Client: The target is an Hpt domain-containing protein from Balneolaceae: MLKLDLSYLEDITGGDAEVIQEMLILFIEDIPQQISEIKEAIQGNNLEEMASHAHKLKPTLQYVGLSEAYEIVKNLEQIGKSGEGKENVKELFQKLERNSEEFMPVLKSHASSLD

My starting design is a 94-residue minibinder: SYEEKIAEIVSKLPADPLLRLLSKRAINKAKEYKEKGKSEEDFREVKKALEYLKNAIDFQKKDAIKEGGDEEEIKLLDELFKVVVERVEEIVGQ

How does it sit?

Consultant: Every structure and outcome here comes from prediction, with no binding measured. On binder helix 2, Pro17, Leu18, Leu21 and Leu22 cover a hydrophobic patch around target Met23, Leu26 and Phe27. Helix 3 sets Tyr52, Asn55 and Ala56 by target Ile12 and Thr13, and Phe59 and Gln60 by target Tyr63. The binder's loop lies across target His55, Lys56 and Pro59, and binder Ser11 and Ala15 make backbone hydrogen bonds to that lysine. Each mutant is compared with the parent sequence, the best design so far.

Client: What does D16Y/Q60N do?

Consultant: It is predicted to be deleterious. Binder Asn60 keeps the hydrogen bond to target Tyr63, but Tyr16 loses the aspartate's faint contact with target Lys56. Binder Ser11 and Pro14 also release that lysine, which may be the cost.

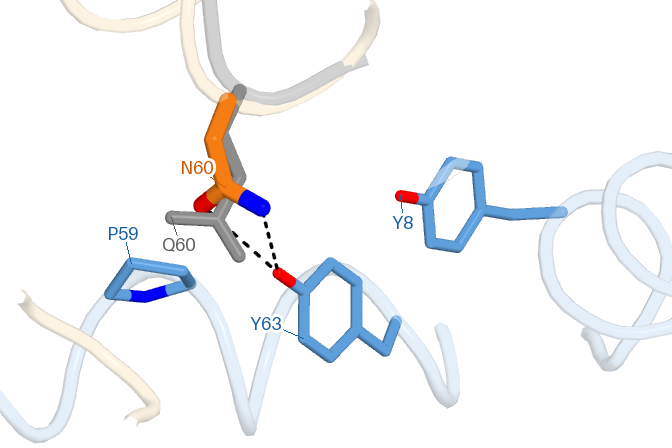
Q60N near target Tyr8, Pro59 and Tyr63, with the old side chain gray, the new one orange and target residues blue. The close-ups each come from a single predicted structure, whose polar contacts are dashed; the description keeps to bonds found in a majority of the models.

Client: And L21I/F59Y?

Consultant: The calculation strongly disfavors it. Binder Ile21 trades target Glu22 for Phe27, while the more polar Tyr59 keeps target Tyr8 but leaves Gln62 and Tyr63. The binder shifts and its loop loses contacts; neither edit can be blamed alone.

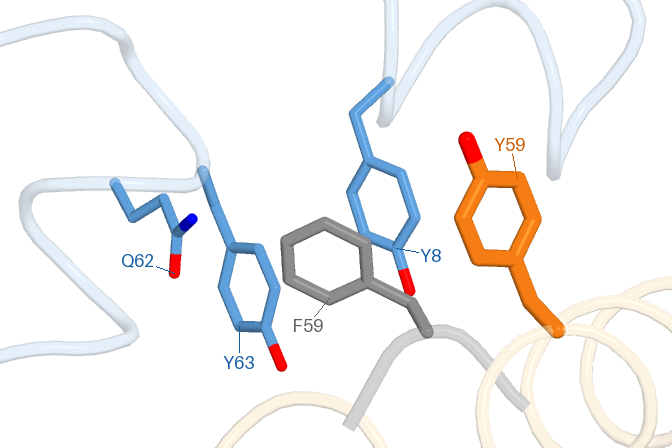
F59Y with target Tyr8, Gln62 and Tyr63.

Client: What about L13I/L21Q?

Consultant: The predicted effect is negative. Binder Gln21 puts a polar amide against target Met23 and Leu26, probably a poorer match than leucine. Binder Ile13 no longer grazes target Lys56, and both backbone hydrogen bonds to that lysine disappear.

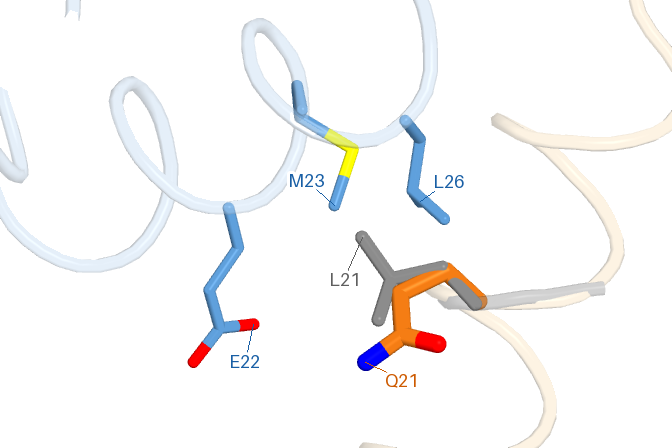
L21Q with target Glu22, Met23 and Leu26.

Client: How does L21N/R25H fare?

Consultant: It is predicted to be strongly deleterious. Binder Asn21 keeps target Leu26 but loses Glu22, and binder His25 only brushes target Val19. A short, polar residue at 21 probably covers the patch less well.

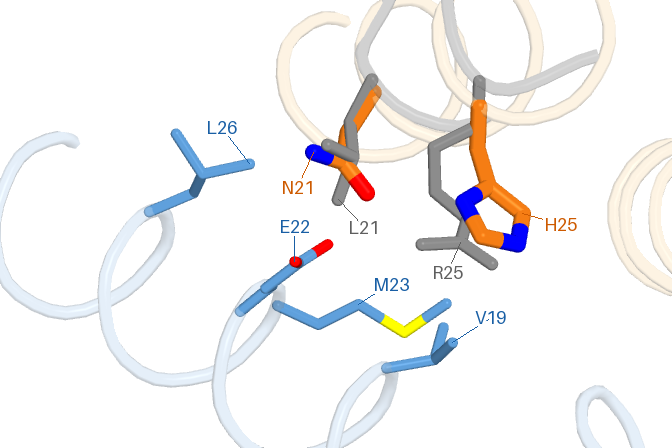
L21N/R25H with target Val19, Glu22, Met23 and Leu26.

Client: And Y52E/F59M?

Consultant: The predicted effect is large and negative. Binder Tyr52 hydrogen-bonds to target Asp16 and the Thr13 backbone; glutamate loses both bonds and may repel that aspartate. Binder Met59 moves from target Gln62 and Tyr63 toward Asp11 and Ile12.

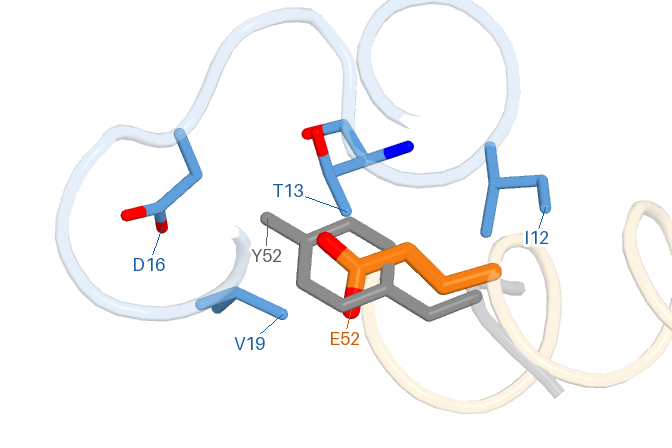
Y52E with target Ile12, Thr13, Asp16 and Val19.

Client: What happens with K48R/Y52H?

Consultant: This mutant is disfavored by the calculation. Binder Arg48 gains a salt bridge to target Asp16. Binder His52 still bonds to target Thr13 but gives up Asp16 and Val19, and the new charge pair apparently does not compensate.

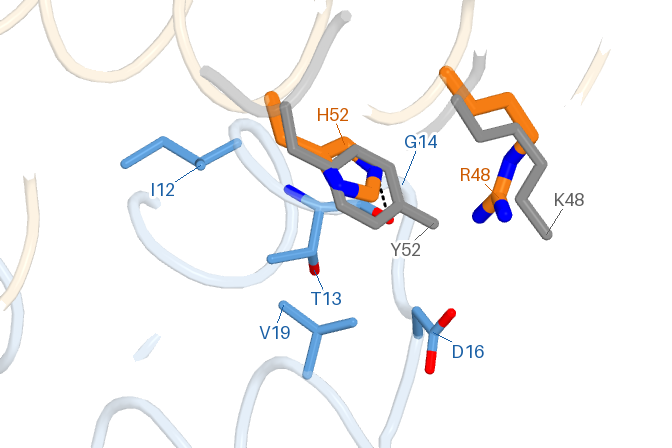
K48R/Y52H with target Ile12, Thr13, Gly14, Asp16 and Val19.

Client: And P14K/L18F?

Consultant: It is predicted to be highly deleterious. The larger binder Phe18 additionally reaches target Leu9 and Ile12, but Lys14 loses proline's contacts with target Lys56 and Pro59, and both backbone bonds to Lys56 go. Losing the rigid proline may loosen the loop, or the ring may displace it.

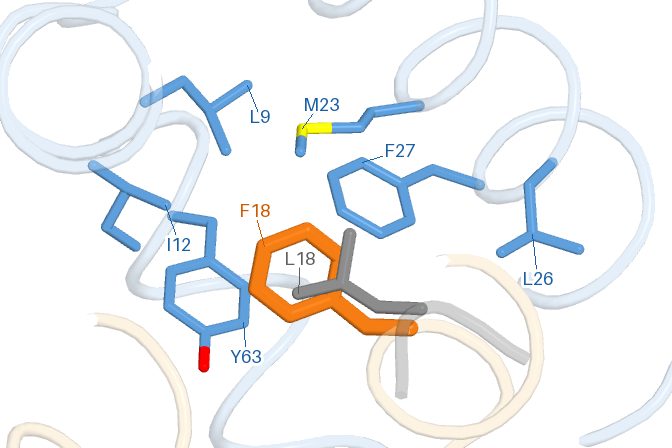
L18F with target Leu9, Ile12, Met23, Leu26, Phe27 and Tyr63.

Client: What about P17A/F59L?

Consultant: It is predicted to be beneficial and becomes the parent sequence. Binder Leu59 keeps target Tyr8 and Tyr63 and exchanges Gln62 for Ile12, plausibly a better hydrophobic fit. Binder Ala17 touches target Leu26 and Asp30 more lightly than proline does. Either edit could supply the gain.

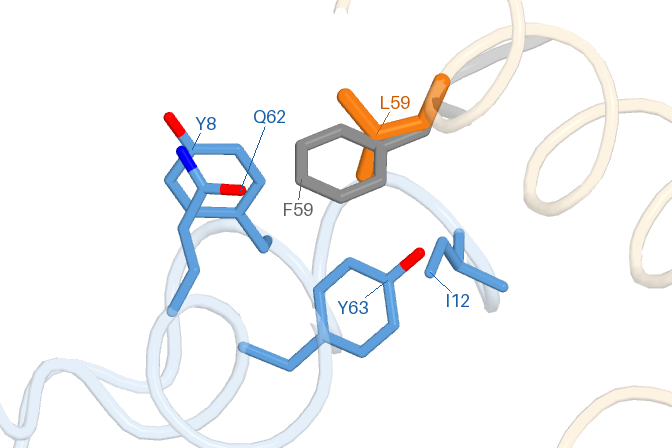
F59L with target Tyr8, Ile12, Gln62 and Tyr63.

Client: How does E40P/Q60E do?

Consultant: The calculation disfavors it. Binder Glu60 still bonds to target Tyr63, and position 40 makes no lasting contact either way, yet the loop loses contacts with target Lys56 and Pro59. Proline may disturb helix 3, or the added charge may sit poorly.

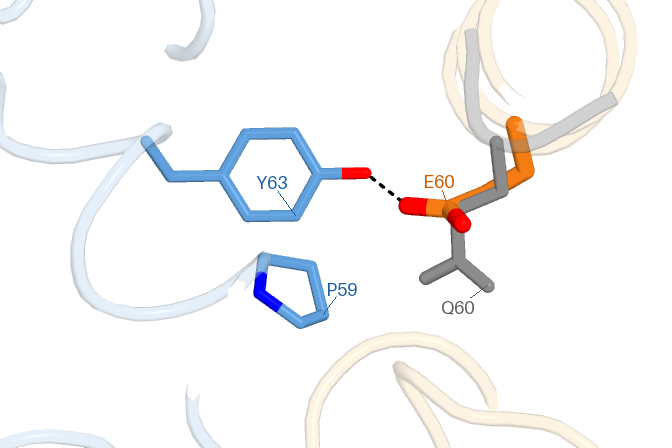
Q60E with target Pro59 and Tyr63.

Client: And L21I/L59E?

Consultant: The predicted effect is strongly negative. Binder Glu59 abandons target Tyr8 and Tyr63 and only skims Ile12, suggesting that this hydrophobic site resists a charge. Binder Ile21 leaves target Glu22, Met23 and Leu26 for Phe27, and the binder shifts, as in the other L21I mutant.

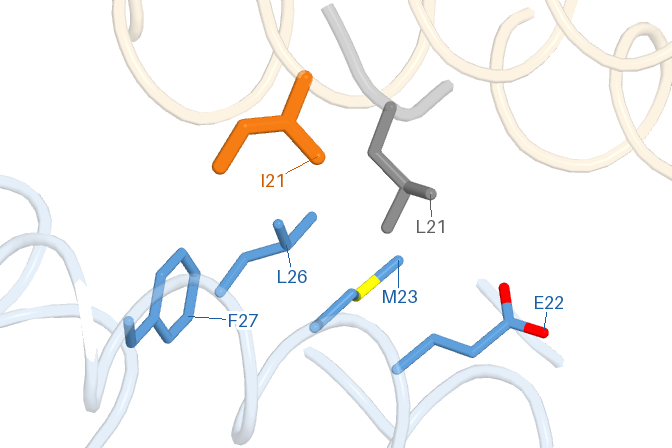
L21I with target Glu22, Met23, Leu26 and Phe27.

Client: What does Y52N/A56V do?

Consultant: The calculation favors it, so both edits join the parent sequence. Binder Asn52 loses tyrosine's hydrogen bonds and hardly meets the target, so those bonds appear dispensable here. Binder Val56 offers target Ile12 more hydrophobic bulk than alanine, and binder Ala17 and Leu18 settle onto target Leu26. Closer packing may explain the gain, though neither edit is tested alone.

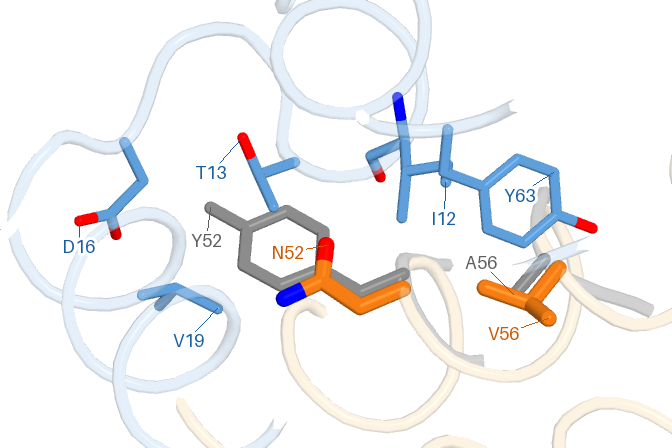
Y52N/A56V with target Ile12, Thr13, Asp16, Val19 and Tyr63.

Client: And P14I/N52S?

Consultant: It is predicted to be markedly deleterious. Binder Ser52 gains a bond to the target Ile12 backbone, but Ile14 and Ala15 lose target Pro59, and both backbone bonds to target Lys56 vanish. This again suggests that proline shapes the loop.

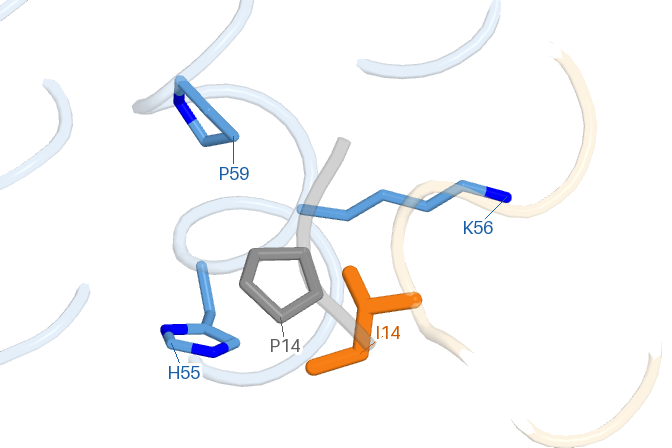
P14I with target His55, Lys56 and Pro59.

Client: What about S11D/Q60W?

Consultant: The calculation heavily disfavors it. Binder Asp11 loses serine's bond to target Lys56. Binder Trp60, perhaps too bulky, gives up glutamine's contact with target Pro59 and its hydrogen bond to Tyr63.

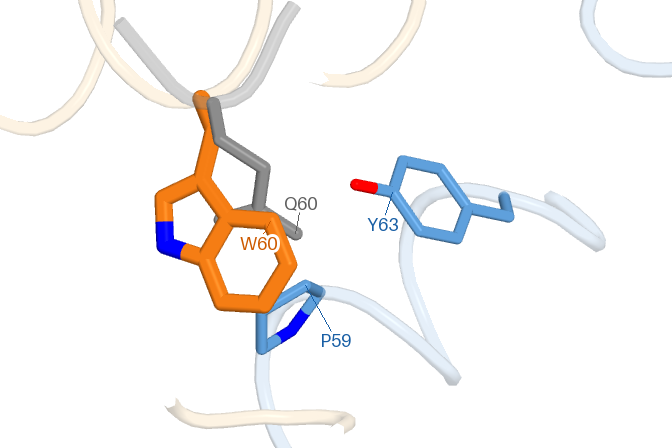
Q60W with target Pro59 and Tyr63.

Client: How does L18I/L59M fare?

Consultant: A large negative effect is predicted. Binder Ile18 loses target Leu26, Met59 loses target Ile12, and binder Asp16 loses a salt bridge to target Lys56. Both replacements are hydrophobic, so shape seems to matter too.

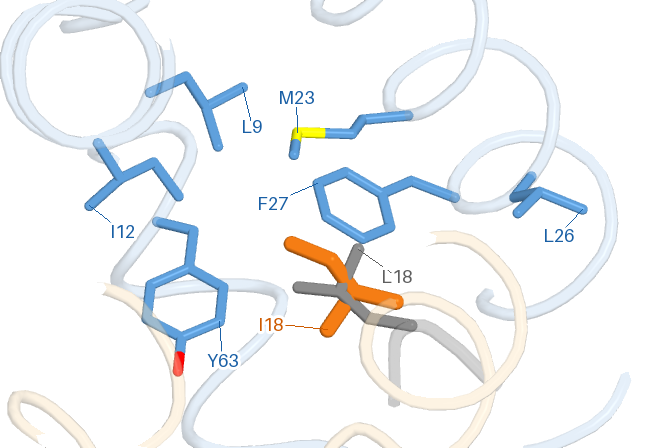
L18I with target Leu9, Ile12, Met23, Leu26, Phe27 and Tyr63.

Client: And L18M/R25A?

Consultant: This mutant is predicted to be strongly deleterious. Binder Met18 keeps target Met23, Phe27 and Tyr63 but misses Leu26, while Ala25 cannot form arginine's salt bridge with target Glu22. Both losses may contribute.

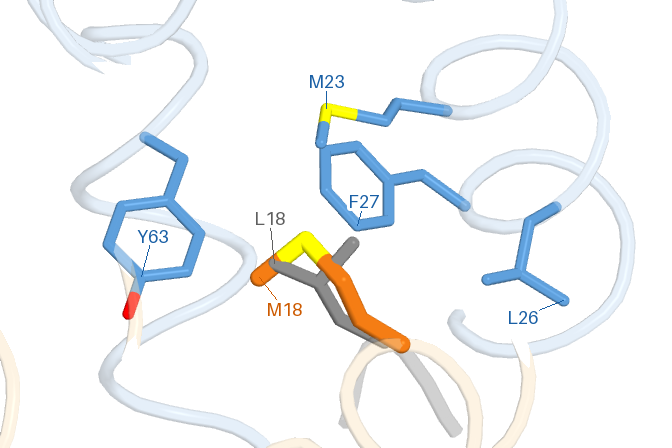
L18M with target Met23, Leu26, Phe27 and Tyr63.

Client: What happens with P14R/L18E?

Consultant: It is sharply disfavored by the calculation. Binder Glu18 bonds to target Thr60 but brings charge into the hydrophobic patch, which is probably costly. Binder Arg14 sits near the like-charged target Lys58, and both backbone bonds to target Lys56 are lost.

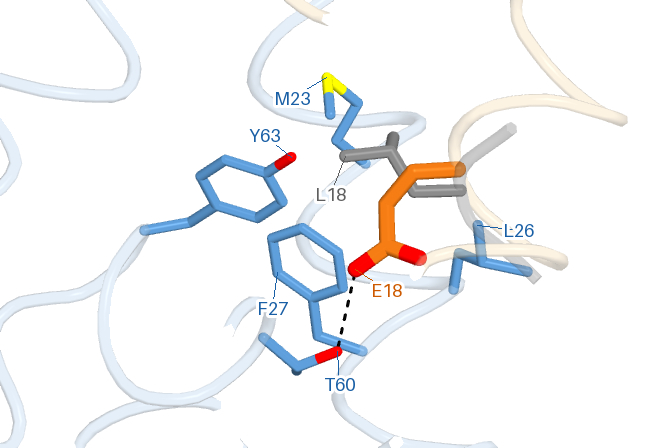
L18E with target Met23, Leu26, Phe27, Thr60 and Tyr63.

Client: And L13Y/R25M?

Consultant: The predicted effect is very negative. Binder Met25 rests on target Val19, apparently a poor exchange for the salt bridge to Glu22. Binder Tyr13 finds no stable partner, and Ser11 loses its bond to target Lys56.

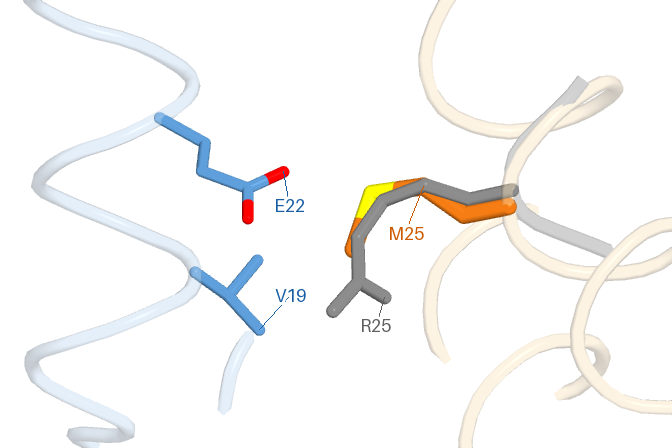
R25M with target Val19 and Glu22.

Client: What about L18T/E73D?

Consultant: It is predicted to be highly deleterious. Binder Asp73 preserves the hydrogen bond to target His55, whereas the small Thr18 scarcely reaches target Met23, Phe27 and Tyr63. Binder Leu22 also loses that methionine, so reduced packing is the likelier cause.

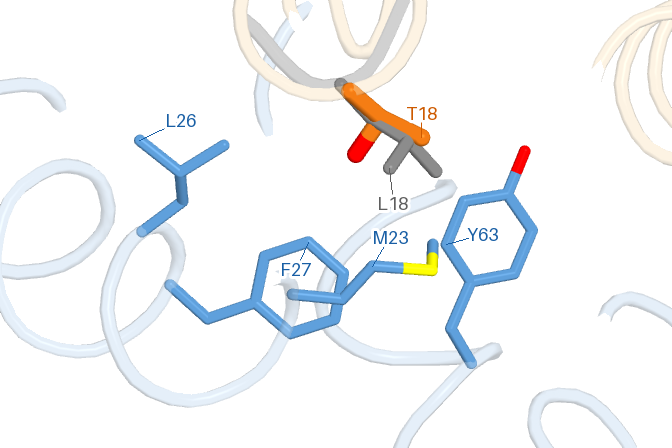
L18T with target Met23, Leu26, Phe27 and Tyr63.

Client: And A15G/K48R?

Consultant: The calculation strongly disfavors it. Binder Gly15 keeps the backbone bond to target Lys56 but loses alanine's contact with Pro59, and may make the loop too flexible. Binder Arg48 makes no lasting contact, and Leu59 loses target Tyr63.

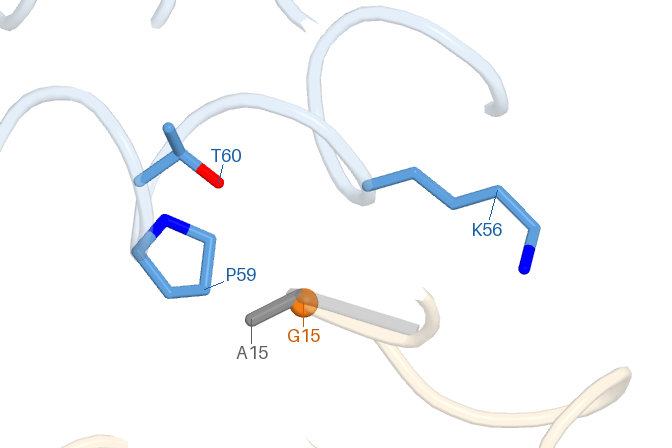
A15G with target Lys56, Pro59 and Thr60.

Client: Which design comes out best overall?

Consultant: The one carrying P17A/Y52N/A56V/F59L, which is strongly favored over the start and has a confidently predicted interface: SYEEKIAEIVSKLPADALLRLLSKRAINKAKEYKEKGKSEEDFREVKKALENLKNVIDLQKKDAIKEGGDEEEIKLLDELFKVVVERVEEIVGQ

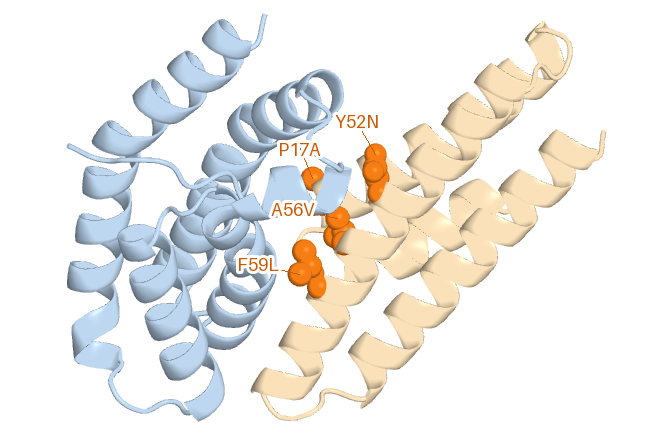
The final complex, with the target pale blue, the binder pale orange and side chains that differ from the start as orange spheres.

Client: So what does this target want from a binder?

Consultant: The predictions favor a closely fitted aliphatic core: binder Leu18 and Leu21 on the patch around target Met23 and Leu26, Val56 on target Ile12, and Leu59 among target Tyr8, Ile12 and Tyr63. They also favor binder Pro14 and Ala15 against target Pro59, with backbone bonds from binder Ser11 and Ala15 to target Lys56. Around the core, binder Arg25 pairs with target Glu22 and Gln60 bonds to target Tyr63, while binder positions 17 and 52 can take the smaller alanine and asparagine.

Because the edits come in pairs, preferences at single positions are inferences. Still, the predictions argue against polar or charged residues at binder positions 18, 21 and 59, differently shaped hydrophobic residues at 18 and 21, an acid beside target Asp16, and changes that loosen the loop's hold on target Lys56 and Pro59.